The target is a YebC/PmpR family DNA-binding transcriptional regulator from Carnobacteriaceae.

Target sequence: MEIALLLEITDFQQAVVYSPQTKKDYSVELTADQAELYQSMLESIENDEDVYVHFDKENMQLTYLDSE

Starting binder, a nanobody numbered sequentially along its chain: EVQLVESGGGVVQPGGSLRLSCAASGFRISNYPMYWYRQAAGIERELIASIGVLGATNYVDSVKGRFTISRDNSENTMYLQMNSLRAEDTGLYYCAKGKPIIGPPPLEPLPADLVWGQGTLVTVSS

The predicted pose of the binder on its target:
């Protein structure tokens, strides 16, 4: 589980994220609910700030859950 | 311009209550993880409470059950309700804005990644 930069949401419900740990981009499949949420955040953020996500690279998923 | 202004600090007896406010401008607090820190004399600032974009909250053990972080998005203001105050709660209380992250706030954000308020003083003394 790591924090990654959300670069874009594609038309095919995939997120492109950048991992600062690996210095690579990843394409991650989203559920419809995730795609709506993440796209809304990208569109609404102020001051040109980058949006970050919780990325589970082992399972290739974005998650809302924090580390326990 | 991003700004955070804390208010609500004061002098209170042990067992008393205070409600701190953190008024934000230049951004919508609903889009960012938000934090309360405190700093006692001679000690580094310590994180005491956090609230994430989706509403997840975290507290350090010393304040759990006594302090409550919340926000009112329509007023663009975060709050810290402090109950059952103790002498060791004395200190300067800061709010802080994190980087926008969807989901729970990071548990140990880098101080350089935060935008800080100026602080409000809480003194618990009999």
């Amino acid at each position: 589980m790591e924090i990654a930069l959300l670069l874009e949401i594609t038309d095919f419900q995939q997120a492109v994220v950048y991992s600062p740990q690996t210095k690579k981009d990843y394409s991650v499949e989203l559920t419809a609910d995730q795609a709506e949420l993440y796209q809304s955040m990208l569109e609404s953020i102020e001051n040109d700030e980058d949006v970050y996500v919780h990325f589970d690279k082992e399972n290739m998923q974005l998650t809302y859950l924090d580390s326990e | 311009e991003v700004q955070l202004v804390e208010s609500g600090g004061g002098v209170v007896q042990p067992g008393g209550s205070l409600r701190l406010s953190c008024a934000a401008s230049g951004f919508r607090i609903s889009n960012y993880p938000m934090y309360w820190y405190r700093q006692a004399a001679g000690i580094e600032r310590e994180l005491i409470a956090s609230i994430g974009v989706l509403g997840a909250t975290n507290y350090v053990d010393s304040v759990k059950g006594r302090f409550t972080i919340s926000r009112d998005n329509s007023e663009n203001t975060m709050y810290l309700q402090m109950n059952s105050l103790r002498a060791e709660d004395t200190g300067l209380y800061y709010c802080a804005k994190g980087k926008p992250i969807i989901g729970p706030p990071p548990l140990e954000p880098l101080p350089a990644d935060l935008v800080w308020g100026q602080g409000t003083l809480v003194t618990v003394s009999s």

All structures and binding effects here are computed, and only experiments could confirm them.

## Positions 104 and 111

Q: Binder P104 rests against target H54, Y64, L65 and D66, while binder P111 has no steady contact. Might P to Y at position 104, with P to T at position 111, make binding poorer?

A: No; predicted binding is similar, and the starting design remains the baseline. Binder Y104 gains a backbone hydrogen bond with target Y64 but loses packing against H54 and Y64, perhaps an even trade.

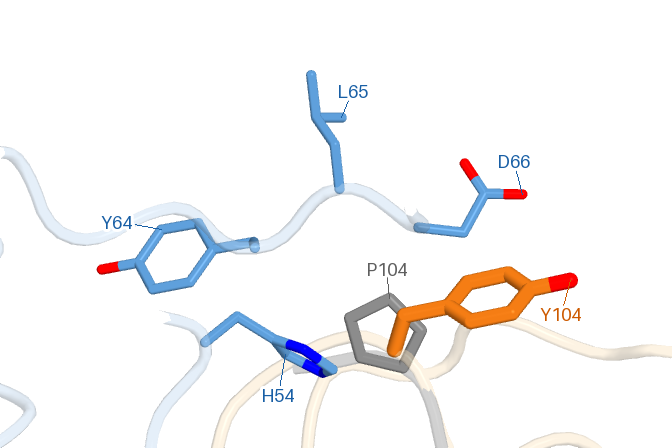
P to Y at position 104, with the old side chain gray, the new one orange, and target H54, Y64, L65 and D66 blue. These views use one predicted model apiece and draw its polar contacts as dashes; only those that persist from model to model count as bonds in the text.

## Positions 58 and 101

Q: Binder N58 has no steady partner, whereas I101 lies against target I3, Y52 and H54. What would you expect from N to D at position 58 and I to P at position 101?

A: Expect much weaker binding, with no reliable model of the complex. Proline may distort a stretch whose flanking residues pair with the backbone of target Y52.

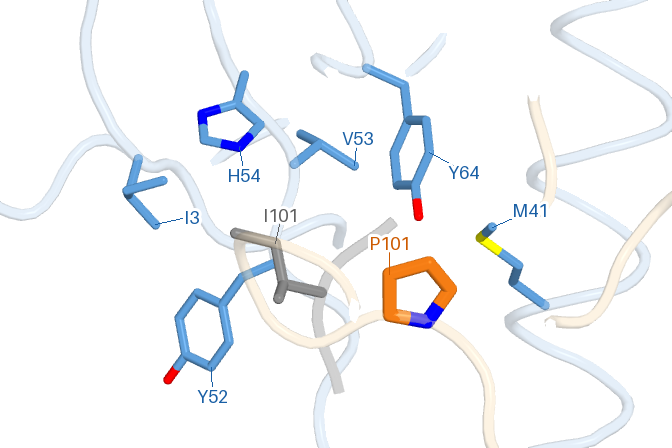
I to P at position 101, near target I3, Y52 and H54.

## Positions 53 and 102

Q: Binder V53 touches target M41, and binder I102 nestles among target L37, Y38, M41 and V51. Would V to I at position 53 and I to N at position 102 compromise the hold?

A: Yes, severely, by prediction. The binder's placement becomes uncertain, but a polar amide seems a poor match for that hydrophobic patch.

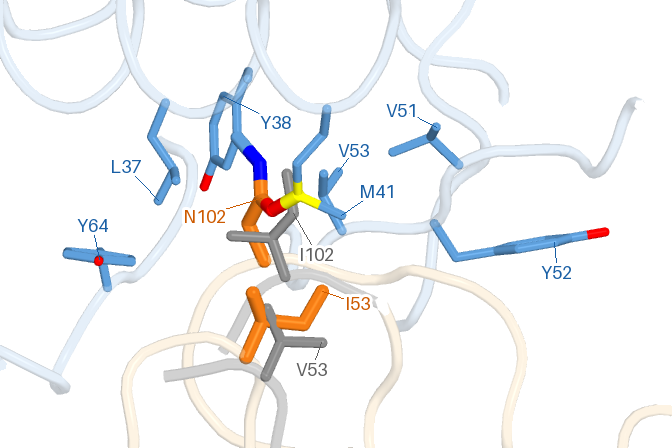
V to I at position 53 and I to N at position 102, with target L37, Y38, M41 and V51.

## Positions 103 and 106

Q: In the binder's CDR3 loop, G103 grazes target H54 and Y64, and P106 meets target I3. Might G to W at position 103 and P to F at position 106 weaken binding?

A: Yes, far poorer binding is expected, and no convincing complex emerges. Two large rings may crowd the site, or the loop may need glycine's flexibility.

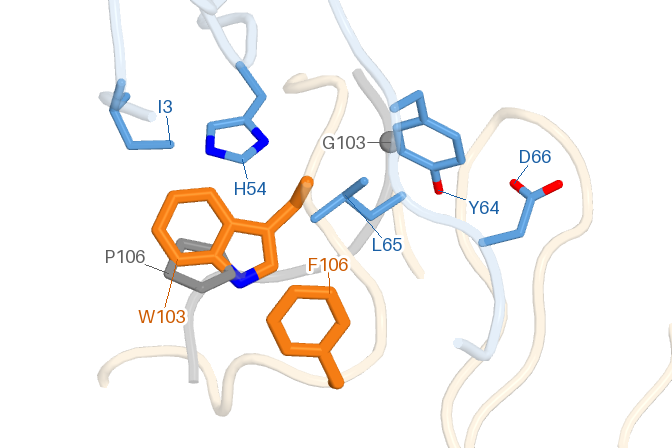
G to W at position 103 and P to F at position 106, with target I3, H54 and Y64.

## Positions 26 and 31

Q: In the binder's CDR1, the G26 backbone hydrogen-bonds to target N47, while N31 touches target I45 and hydrogen-bonds to E46. What would you expect from G to A at position 26 and N to Y at position 31?

A: Expect weaker binding, with the new contacts unresolved. Alanine may restrict the backbone, or tyrosine may fit poorly where a small amide sits.

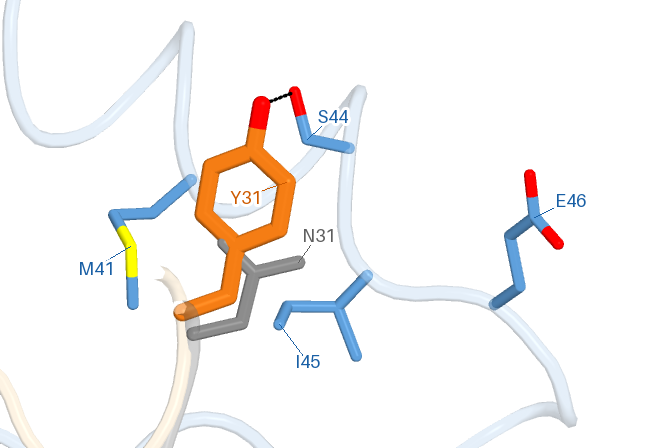
N to Y at position 31, near target M41, I45 and E46.

## Positions 31 and 102

Q: Binder N31 meets target I45 and E46, and binder I102 occupies the hydrophobic patch. Would N to R at position 31 and I to W at position 102 loosen the hold?

A: Yes, the predicted hold is far weaker, and the binder cannot be placed reliably. Tryptophan is hydrophobic but possibly too large, though arginine may share the blame.

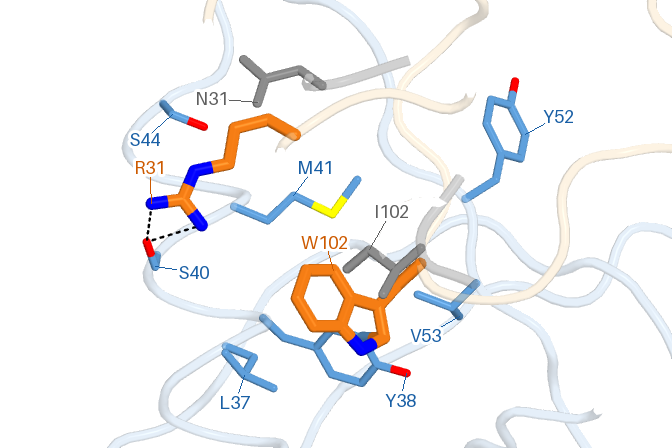
N to R at position 31 and I to W at position 102, with target L37, Y38, M41 and S44.

## Positions 26 and 101

Q: Binder G26 bonds to target N47, and binder I101 covers target I3, Y52 and H54. Might a variant with G to H at position 26 and I to W at position 101 bind more poorly?

A: Yes, much poorer binding is expected. No trustworthy structure shows why, but either larger side chain could obstruct a close approach.

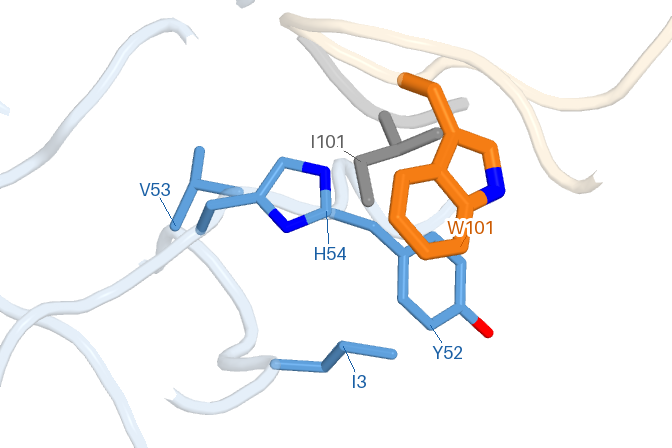
I to W at position 101, near target I3, Y52 and H54.

## Positions 28 and 100

Q: Binder R28 forms a salt bridge with target E46, and binder P100 leans on target I45 and E49. What would you expect from R to E at position 28 and P to N at position 100?

A: Expect far weaker binding, without a dependable bound arrangement. Glutamate plausibly repels target E46, and asparagine puts a polar group beside hydrophobic I45.

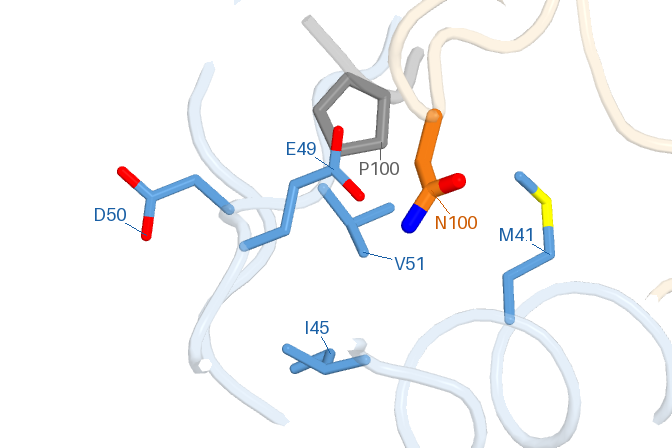
P to N at position 100, near target I45, E49 and V51.

## Positions 28 and 104

Q: Binder R28 engages target S44 and E46, while binder P104 sits by target H54 and Y64 through D66. Would R to T at position 28 and P to I at position 104 compromise the hold?

A: Unlikely; the modelled hold is about the same, so the baseline stays. Binder T28 hydrogen-bonds to target E46, and binder I104 pairs with the backbone of target Y64. The salt bridge appears replaceable, at least in this combination.

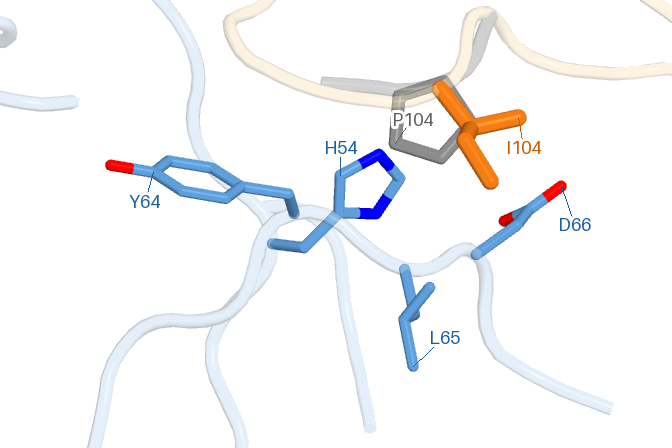
P to I at position 104, near target H54, Y64 and L65.

## Positions 99 and 104

Q: Binder K99 lies along target Y52, and binder P104 against target H54 and Y64 through D66. Might K to M at position 99 and P to F at position 104 reduce binding?

A: Yes, poorer binding is expected. Yet binder M99 still touches target Y52, and binder F104 gains the backbone bond with target Y64, so the contacts do not explain the decline.

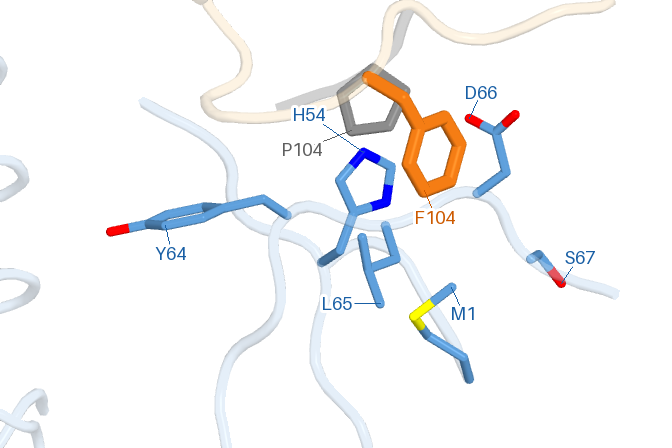
P to F at position 104, near target H54, Y64 and D66.

## Positions 103 and 104

Q: Binder G103 skims target H54 and Y64, both also touched by binder P104. What would you expect from G to M at position 103 and P to I at position 104?

A: Expect much weaker binding and an uncertain complex. Since I104 is tolerated alongside T28, suspicion falls on replacing the binder's glycine.

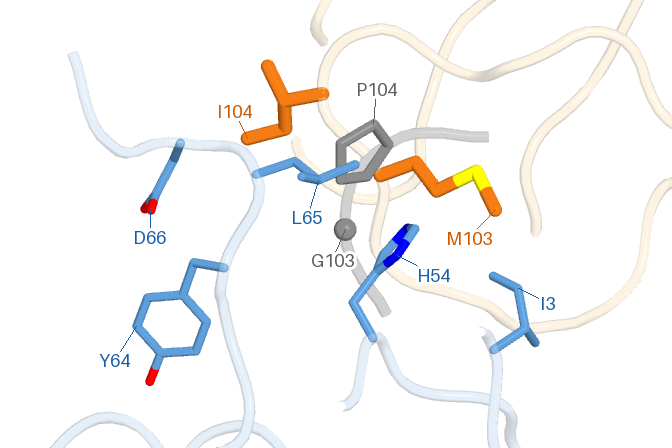
G to M at position 103 and P to I at position 104, with target H54, Y64 and L65.

## Positions 28 and 100 again

Q: Binder R28 pairs its charge with target E46, and binder P100 contacts target I45 and E49. Would R to T at position 28 and P to A at position 100 compromise the hold?

A: Unlikely; the hold is predicted to tighten, and both mutations enter the baseline. Binder T28 hydrogen-bonds to target E46, while binder A100 keeps its contact with target I45 and backbone bond with Y52. Several contacts disappear, so the gain is hard to explain; alanine may let the backbones pair more comfortably.

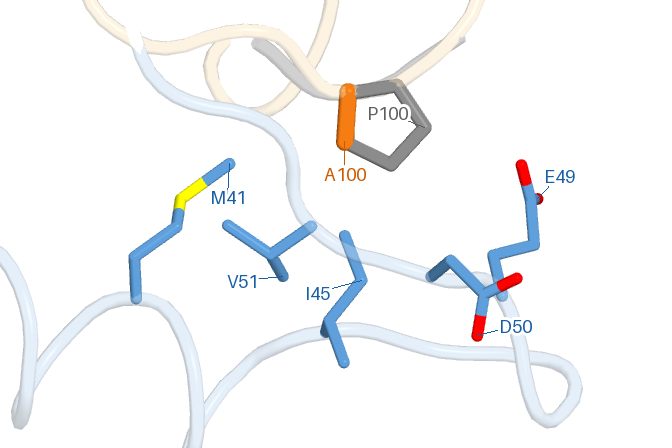
P to A at position 100, near target I45, E49 and V51.

## Positions 102 and 103

Q: Binder I102 sits among target L37, Y38, M41 and V51, and binder G103 brushes target H54 and Y64. Might I to R at position 102 and G to S at position 103 impair binding?

A: Yes, far poorer binding is expected, with no credible placement. Burying a charge is probably costly, and losing glycine may add strain.

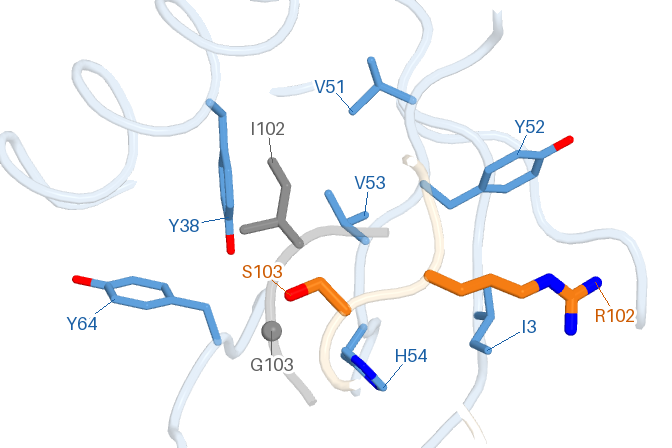
I to R at position 102 and G to S at position 103, overlaid on the baseline's pose near target Y38, V51 and H54.

## Positions 100 and 106

Q: Binder A100 touches target I45, while binder P106 now scarcely reaches target I3. What would you expect from A to F at position 100 and P to I at position 106?

A: Expect much weaker binding. Binder F100 reaches target M41, I45 and V51, and binder I106 meets target I3, but binder G26 and Y32 lose hydrogen bonds to target N47 and E46. The added bulk may pry CDR1 away.

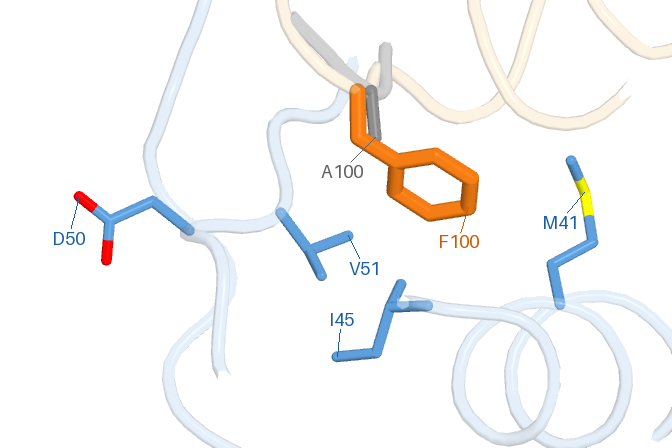
A to F at position 100, near target M41, I45 and V51.

## Positions 29 and 104

Q: Binder I29 has no steady contact, and P104 now rests on target H54 and L65. Would I to V at position 29 and P to Y at position 104 loosen the hold?

A: Unlikely; the computed hold tightens, and both mutations join the baseline. Binder Y104 touches target L65 and D66 and pairs with the backbone of Y64, which binder I102 now also contacts. Replacing proline frees a backbone NH, but earlier variants gain that bond without improving, so V29 or the changed baseline may matter.

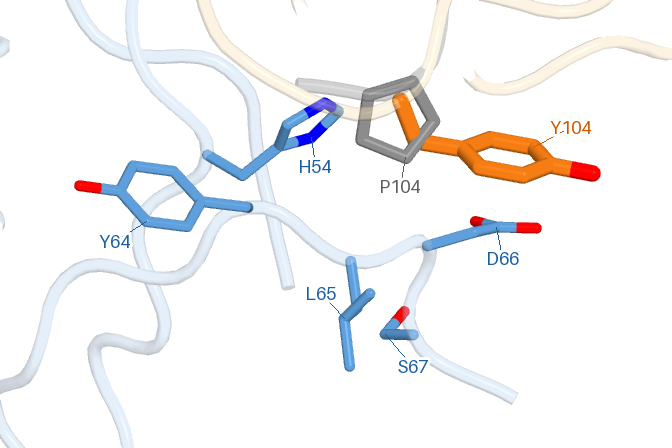
P to Y at position 104, near target H54, Y64, L65 and D66.

## Positions 33 and 110

Q: Neither P33 nor L110 of the binder steadily contacts the target. Might P to V at position 33 and L to F at position 110 make binding poorer?

A: No; better binding is predicted, and this variant becomes the baseline. Neither new residue makes steady contact, and binder Y32 loses its hydrogen bond to target E49. The contacts leave the gain unexplained, though loop shape could contribute.

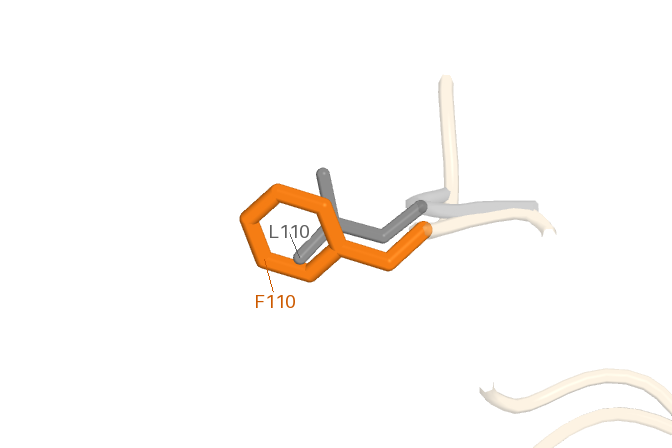
L to F at position 110, with no target residue close enough to draw.

## Positions 32 and 100

Q: Binder Y32 lies against target I45 and E49 and hydrogen-bonds to E46, while binder A100 pairs with target Y52. What would you expect from Y to R at position 32 and A to Y at position 100?

A: Expect far weaker binding, with no reliable structure. Arginine may not replace the ring's packing despite the nearby acids, and tyrosine may overfill position 100.

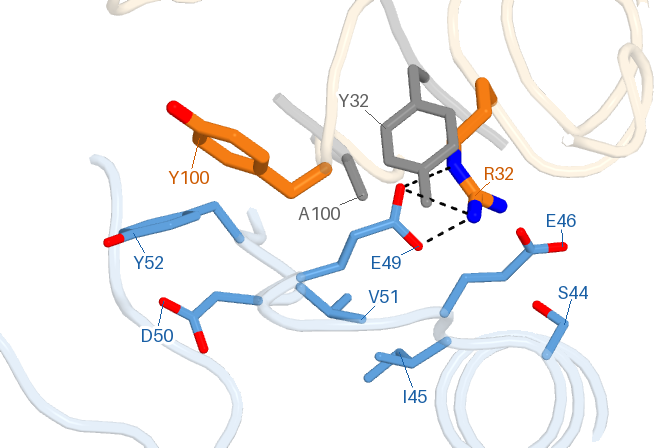
Y to R at position 32 and A to Y at position 100, with target I45, E46, E49 and Y52.

## Positions 28 and 104 again

Q: Binder T28 hydrogen-bonds to target E46, and binder Y104 touches target L65 while its backbone bonds to H54 and Y64. Would T to S at position 28 and Y to H at position 104 compromise the hold?

A: Unlikely; the predicted hold is similar, and the baseline stays. All these contacts survive, and binder H104 also touches target D66. Retaining a hydroxyl and the backbone bonds may be enough.

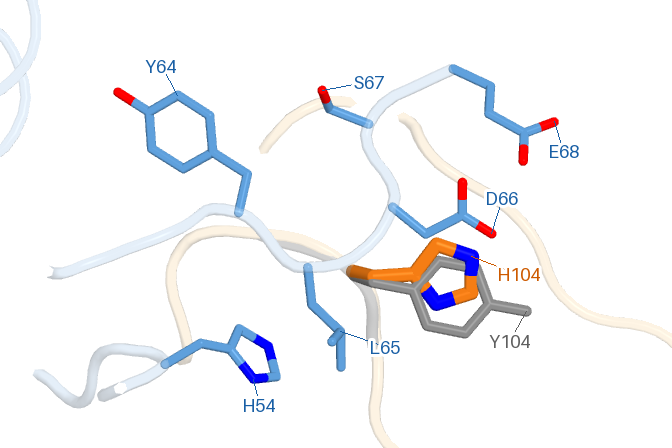
Y to H at position 104, near target H54, Y64, L65 and D66.

## What the target wants

The best design overall: EVQLVESGGGVVQPGGSLRLSCAASGFTVSNYVMYWYRQAAGIERELIASIGVLGATNYVDSVKGRFTISRDNSENTMYLQMNSLRAEDTGLYYCAKGKAIIGYPPLEPFPADLVWGQGTLVTVSS

It carries T28, V29, V33, A100, Y104 and F110, and is predicted to bind far better than the start, with a confidently modelled interface.

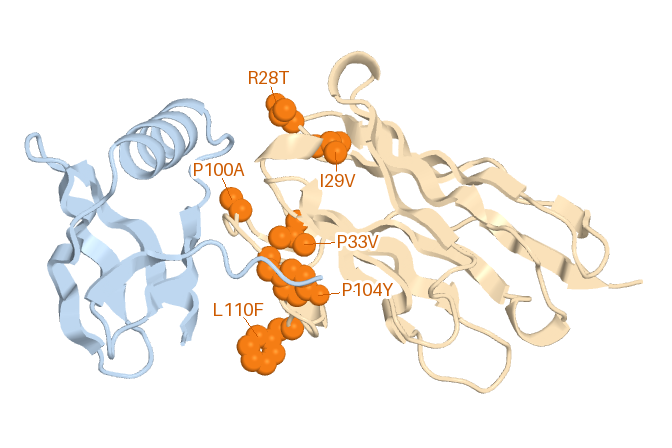
The final complex, with the target pale blue, the binder pale orange and the mutated side chains as orange spheres.

Because mutations come in pairs, individual preferences are inferences. The predictions favor a CDR3 whose backbone pairs with target Y52 through positions 100 and 102. They favor small alanine at binder position 100, isoleucine at 101 against target I3, Y52 and H54, isoleucine at 102 in the hydrophobic patch, and glycine at 103. At 104, tyrosine or histidine suits the backbone bonds to target H54 and Y64.

Around this core, the favored binder keeps hydrophobic V53 and L54 against target M41 and L37. It meets the target's acidic loop with G26, N31, Y32, a small hydroxyl side chain at 28, and K97, which forms a salt bridge with target E49.

The predictions disfavor variants with bulk at binder positions 100 or 103, proline or tryptophan at 101, polar, charged or oversized residues at 102, or an acid at 28. Additional contacts alone do not ensure better predicted binding.